Interviewer: The binder covers an exposed strand and neighbouring helices on a PqqD family protein from Actinomycetes.

Target: MVTINDNMILIRGLDVTARLAETVAELSDRAAGGVLLETLTGRYVLDSDARMAWLLIDGRRSLGQLLDGVAETSGLPLEQIRQSTYQLCERLLELGLVEVATAADVDAITSR

Starting minibinder: NEYEDEFFKSGFGGLYEIVEEKQSIKDIIEQYKERRPNGLFILVPLTEEDKKILKENGVPFYNYKQ

This is the structural model for those sequences.
């Protein structure tokens, strides 16, 4: 069980390749504008809303700041998107698509 | 094309797993419960019985094939 909070900083997994979901967009309008994530263990689609959150997972902001960014970009109130965005991030962590940044990771990113 | 309506009940931001290899429906359901995606994009043919079993188990899916 992965427990996360607003103070954590997430980073994208190093072994995850992301590209436009056009190869699967013909399957459903749900995939339109999203991203295809490819790993050694499987392939996943993030819809356009989830892609919005994925792009903010860059090691430069806390989860609380990420939630603010999602609310601003989507135009939706924070209280409307908080729980589902948390659930998305938890799923990404459990699947190994993102990781919790260590203090060393943060230092490396911010020192550059 | 079947069962897409369940995708729209998952809230903001969806993560979907792609199922592109033939497997038993039991295995698909087991993986769904373990990995907890918002739904499945199933790229292999499903029988009507398979679809019924997925629906009975509350597995959101889109089945696209030929």
């Amino acid at each position: 069980m992965v427990t996360i909070n607003d103070n954590m900083i997430l980073i994208r997994g190093l072994d995850v390749t992301a590209r436009l979901a056009e190869t699967v967009a013909e399957l459903s309008d749900r995939a339109a504008g999203g991203v295809l994530l490819e790993t050694l263990t499987g392939r996943y689609v993030l819809d356009s809303d989830a892609r919005m959150a994925w792009l903010l997972i860059d090691g430069r902001r806390s989860l609380g700041q990420l939630l603010d960014g999602v609310a601003e970009t989507s135009g939706l109130p924070l209280e409307q998107i908080r729980q589902s965005t948390y659930q998305l991030c938890e799923r990404l962590l459990e699947l190994g698509l993102v990781e919790v940044a260590t203090a060393a990771d943060v230092d490396a990113i911010t020192s550059r | 094309n079947e069962y897409e309506d369940e995708f729209f009940k998952s809230g903001f931001g969806g993560l979907y797993e792609i199922v592109e290899e033939k497997q038993s429906i039991k295995d698909i359901i087991e993986q769904y419960k373990e990995r907890r995606p918002n739904g499945l994009f199933i790229l292999v043919p499903l029988t009507e019985e398979d679809k019924k079993i997925l629906k009975e188990n509350g597995v959101p899916f889109y089945n696209y094939k030929q």

How do they meet?

Designer: Binder residues 14 to 18 run alongside target residues 43 to 47, pairing backbones. All structures and outcomes here are computed, with no experimental measurement behind them. Each candidate is compared with the reference, the best design so far.

Interviewer: Take F7M/L15M/R36H. Binder F7 has no steady contact, L15 lies against target L46, L88, L92 and L95, and R36 bonds to target R91 and E94. Is predicted binding preserved, improved or reduced?

Designer: Preserved, so the reference stays. M15 keeps target L46 and L95, while H36 retains the backbone hydrogen bond to R91. The lost E94 salt bridge may be dispensable.

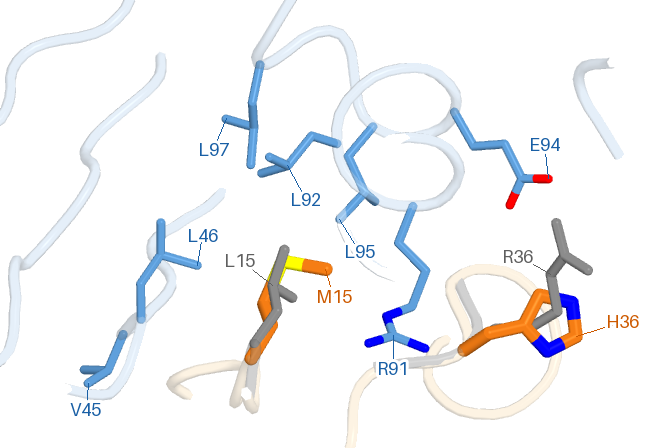
L15M and R36H near target L46, R91 and E94, with old side chains gray, new ones orange and target residues blue. Throughout, dashed lines are the polar contacts of just the one model drawn; the text counts only contacts that most of the models share.

Interviewer: L15Y/E20D/N38M changes that leucine, the binder's salt bridge to target R43 and its hydrogen bond to target R91. Stronger or weaker?

Designer: Much weaker, it seems. The prediction finds no reliable placement, so no contacts explain the loss.

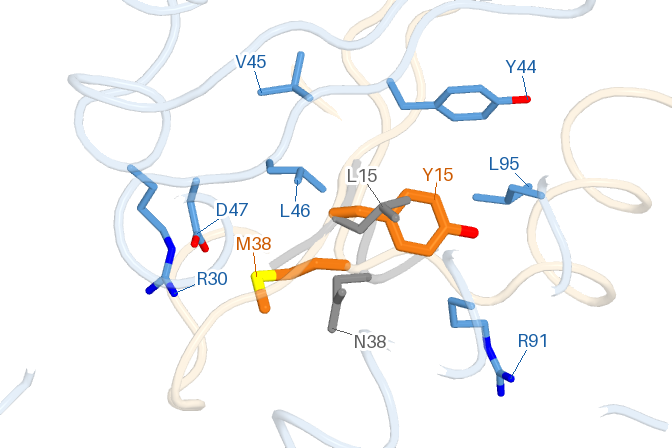
L15Y and N38M near target L46, R91 and L95.

Interviewer: Binder G13 grazes target D47, D49 and A50, while L43 and Y64 touch target L27. Rate G13T/L43Y/Y64R: helps, hurts or neutral?

Designer: It hurts badly in the prediction, leaving the binding mode uncertain. Branched threonine might crowd the loop, but no mutation can be singled out.

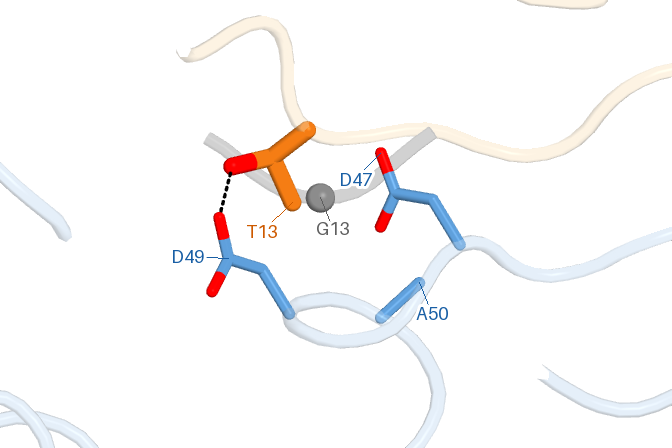
G13T near target D47, D49 and A50.

Interviewer: In Y16V/E20D/Y64K, the original residues meet target V45 and D47, R43, and L27, respectively. Which describes it better, a stronger binder or a weaker one?

Designer: A weaker one, as modelled. Binder D20 keeps the salt bridge and K64 still reaches L27. V16 keeps its backbone bond but loses the ring's packing, a plausible cost.

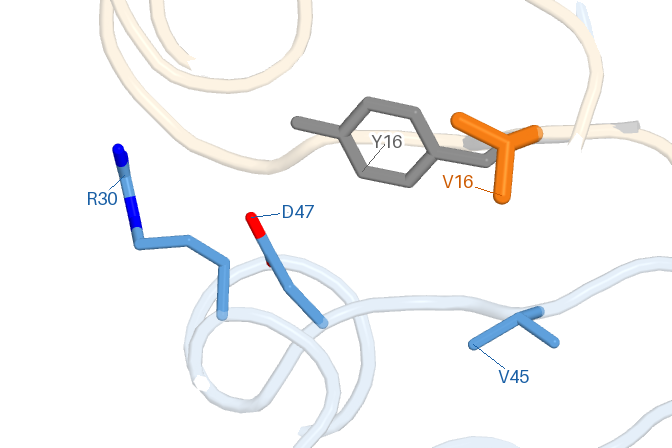
Y16V near target V45 and D47.

Interviewer: Binder F12 nestles among target D49, V70, L76 and I81. Would F12T/R36T/Y64S, which also changes the contacts with target E94 and L27, compromise the hold?

Designer: Yes, the predicted hold weakens. Binder T12 only brushes D49, T36 loses the salt bridge, and S64 scarcely reaches L27. Threonine is probably too small for that largely hydrophobic pocket.

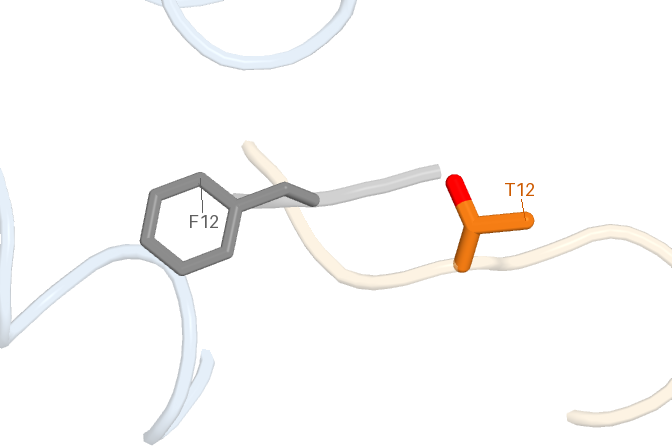
F12T, with the old binder laid onto the new pose and no target residue close enough to draw.

Interviewer: Binder R35 rests against target L95, while K33 and P37 have no steady partners. Does K33R/R35K/P37L bind more tightly or more loosely?

Designer: More tightly, by prediction, and it becomes the reference. Binder K35 keeps L95 and hydrogen-bonds to target Y44. Binder L37 and L15 also settle against Y44, though L15 leaves target L88, L92 and L95. R33 makes no lasting contact. Enclosing the tyrosine may explain the gain.

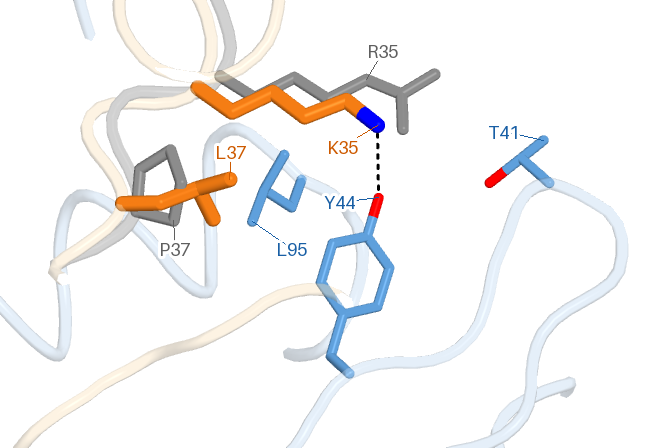
R35K and P37L near target Y44 and L95.

Interviewer: Now R36W/F41N/Y64V. Binder R36 engages target R91 and E94, F41 touches target V24 and V45, and Y64 is now free. Is binding preserved, improved or reduced?

Designer: Sharply reduced, the prediction says. Binder W36 lies against R91 without either polar bond, N41 trades packing for a hydrogen bond to target S28, and V64 touches target L27. Binder K35 and L37 also release target Y44, so the damage is probably shared.

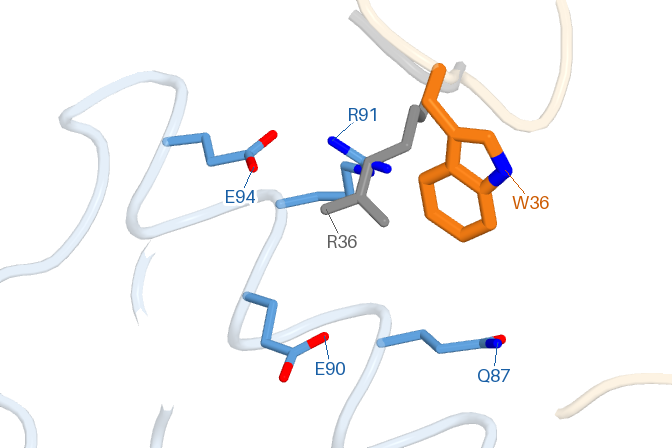
R36W near target R91 and E94.

Interviewer: In E2D/G13A/G14N, binder E2 is free, G13 skims the target around D49, and G14 bonds to target D47 through its backbone. A stronger or weaker candidate?

Designer: Stronger, it seems, and this is the new reference. Binder A13 fits against target D49 and A50. N14 keeps the backbone bonds and adds packing and a side-chain hydrogen bond to D47, while D2 stays free. Small side chains plausibly fill space the glycines leave empty.

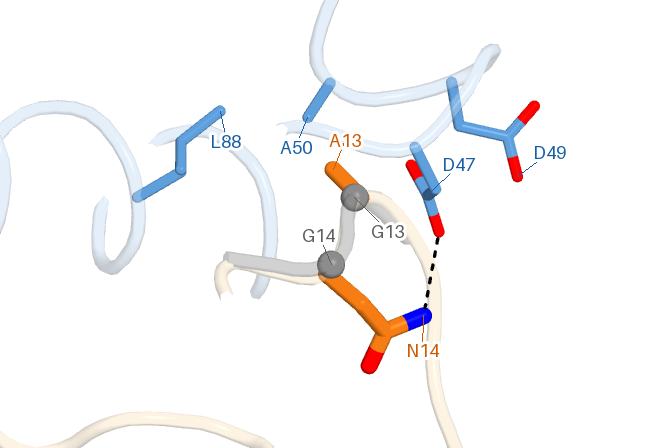
G13A and G14N near target D47, D49 and A50.

Interviewer: Binder Y3 touches target L27, F12 fills its pocket, and L37 meets target Y44. How does Y3Q/F12R/L37W rate?

Designer: It hurts predicted binding severely. Binder R12 gains a salt bridge to target D49 but loses V70, S74 and L76. Q3 loses its contact, and W37 leaves Y44 for target L95. Charge pairing apparently cannot replace all that packing.

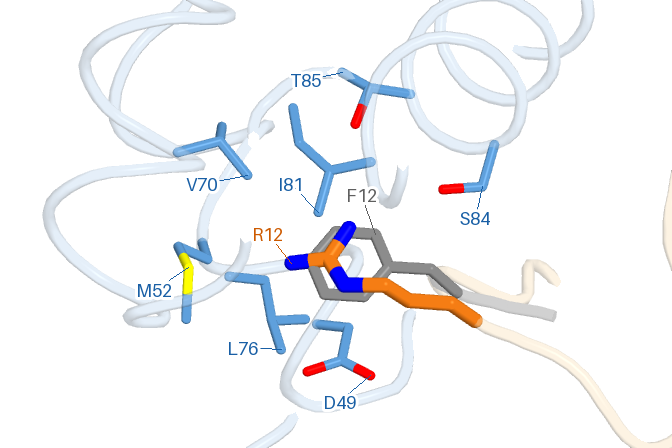
F12R near target D49, V70, L76 and I81.

Interviewer: With E17D/I18V/R36Y, the original residues meet target Y44, R43 and V45, and R91 and E94, respectively. A stronger binder or a weaker one?

Designer: A weaker one, computationally. Binder D17 keeps Y44, V18 exchanges V45 for Y44, and Y36 hardly reaches R91. Losing the grip on R91 may matter, as may the shorter side chain at 18.

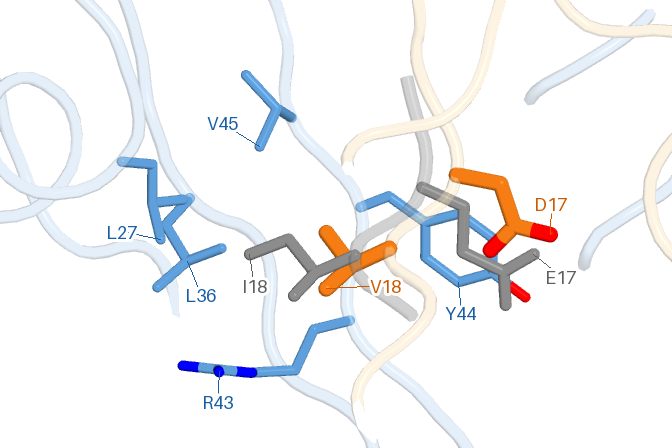
E17D and I18V near target R43, Y44 and V45.

Interviewer: Would F12L/Y16F/N38S compromise the hold? It changes the binder's pocket residue and its partners for target V45 and R91.

Designer: Yes, likely so in the model. Binder F16 keeps the tyrosine's contacts, but L12 only skirts the pocket and S38 loses the hydrogen bond. Hydrophobicity alone may be insufficient at 12.

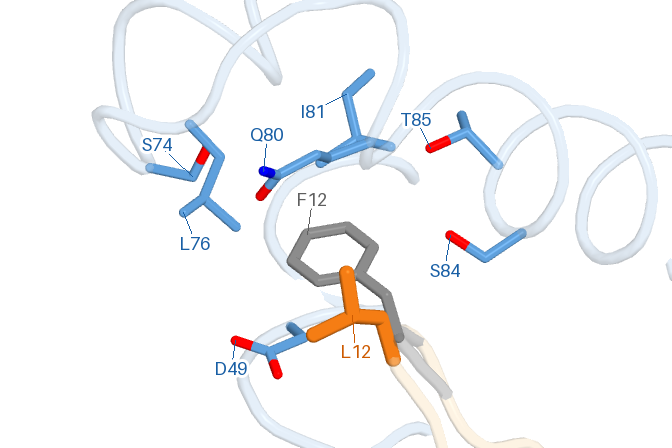
F12L near target D49, L76 and I81.

Interviewer: Binder A13 touches target D49 and A50, E17 touches Y44, and F41 covers L27, S28 and V45. Does A13G/E17L/F41Y bind more tightly or more loosely?

Designer: Neither; it is predicted to bind about as well, and the reference stands. Binder G13 loses packing, L17 keeps Y44, and Y41 adds a hydrogen bond to target R30's backbone. These changes may offset one another, or each may matter little.

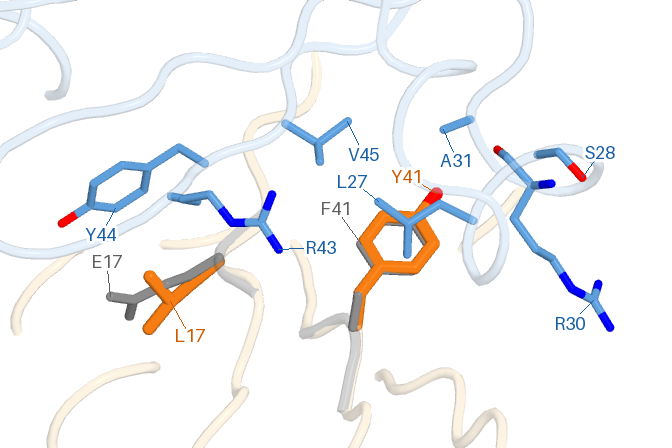
E17L and F41Y near target R30, Y44 and V45.

Interviewer: Y16R/E17D/I18M changes the binder strand lying along target R43, Y44 and V45. Is binding preserved, improved or reduced?

Designer: Greatly reduced in the prediction, with no trustworthy arrangement. Changing consecutive residues may disturb strand pairing, though no contacts confirm that.

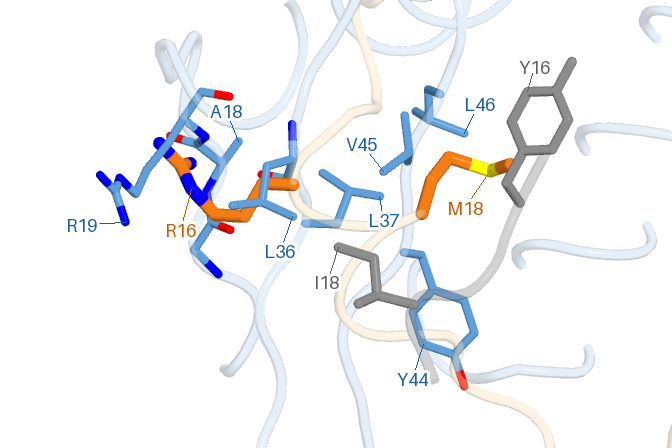
Y16R and I18M laid onto the earlier design's pose, near target Y44, V45 and L46.

Interviewer: Y3I/I18F/R36W changes the binder's partners for target L27, R43 and V45, and R91 and E94. Stronger or weaker?

Designer: Weaker, it seems. Binder F18 reaches further, to target V24, L27 and L36, but I3 loses its contact and W36 the salt bridge. Those losses may outweigh the added packing; the ring's own effect is unresolved.

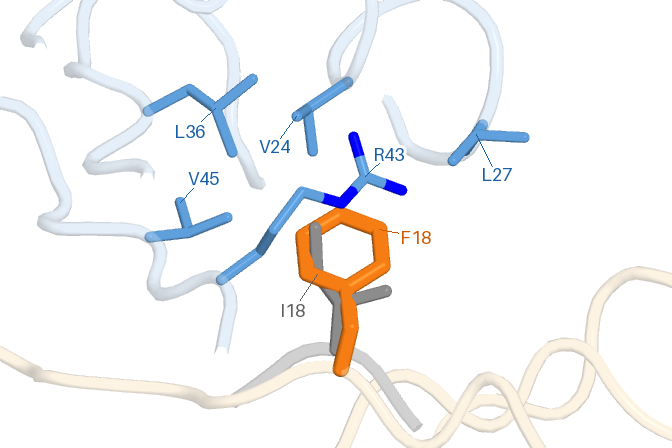
I18F near target V24, L27, L36 and V45.

Interviewer: Binder Y3 touches target L27, L43 grazes it, and L15 sits against target Y44 and L46. Does Y3L/L15K/L43M help, hurt or neither?

Designer: It hurts greatly, and the prediction cannot place the binder with confidence. Burying lysine's charge among target leucines is a plausible but unproven cause.

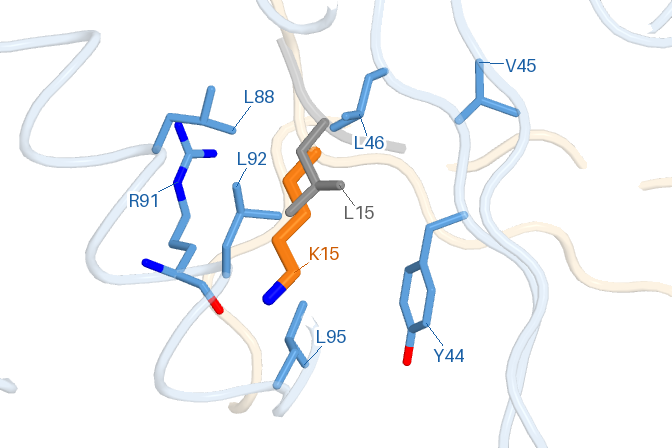
L15K laid onto the earlier design's pose, near target Y44, L46 and L88.

Interviewer: F12Y/L15Y/Y62M changes the pocket ring, that same leucine, and a binder tyrosine brushing target S28 and R30. A stronger binder or a weaker one?

Designer: A weaker one, as computed. Binder Y12 stays in the pocket without its backbone bond to target S84, Y15 leaves target Y44, and M62 makes no steady contact. Binder R36 and N38 lose their hydrogen bonds to target R91, perhaps disturbed by the bulkier Y15 against it.

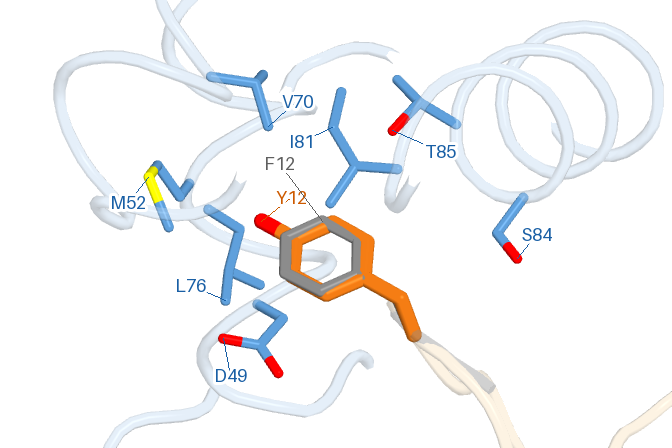
F12Y near target V70, L76, I81 and S84.

Interviewer: Binder E20 pairs with target R43, while L43 and Y62 lightly touch the target around L27 and S28. Would E20K/L43R/Y62D compromise the hold?

Designer: Yes, severely, by prediction. The binder shifts, its K20 puts a positive charge beside target R43, and its residues 43 and 62 make no lasting contact. Repulsion probably contributes.

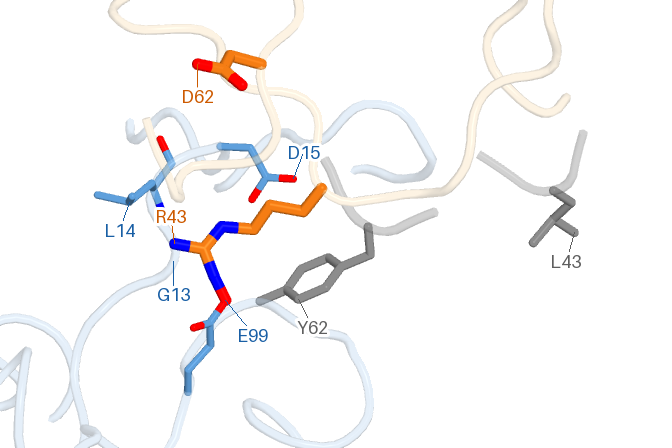
L43R and Y62D, with the old binder laid onto the new pose, near target G13, L14, D15 and E99.

Interviewer: Which design comes out best?

Designer: The one carrying K33R/R35K/P37L and E2D/G13A/G14N. It is predicted to bind far better than the start, with a confidently modelled interface.

Final sequence: NDYEDEFFKSGFANLYEIVEEKQSIKDIIEQYREKRLNGLFILVPLTEEDKKILKENGVPFYNYKQ

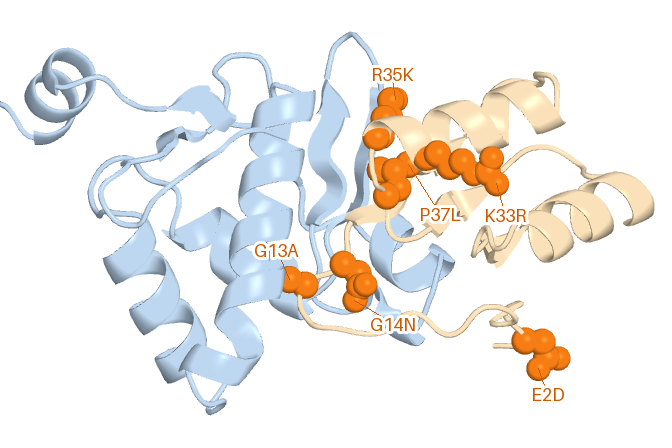
The final complex, with the target pale blue, the binder pale orange and side chains changed from the start as orange spheres.

Interviewer: What does this target want from a binder?

Designer: Mutations come in groups, so individual preferences are inferences. The predictions favor a strand pairing with target R43, V45 and D47, with a hydrophobic residue at binder position 15, an aromatic at 16 and isoleucine at 18. They favor phenylalanine at 12 for the pocket at target V70, L76 and I81, followed by a small residue at 13 and asparagine at 14 to bond with D47.

Around that core, they favor binder K35 and L37 against target Y44, an aromatic at 41 near target V45, an acid at 20 opposite target R43, and binder R36 and N38 holding target R91. They argue against shrinking or charging position 12, putting positive charges at 15, 16 or 20, and placing bulky aromatics at 36.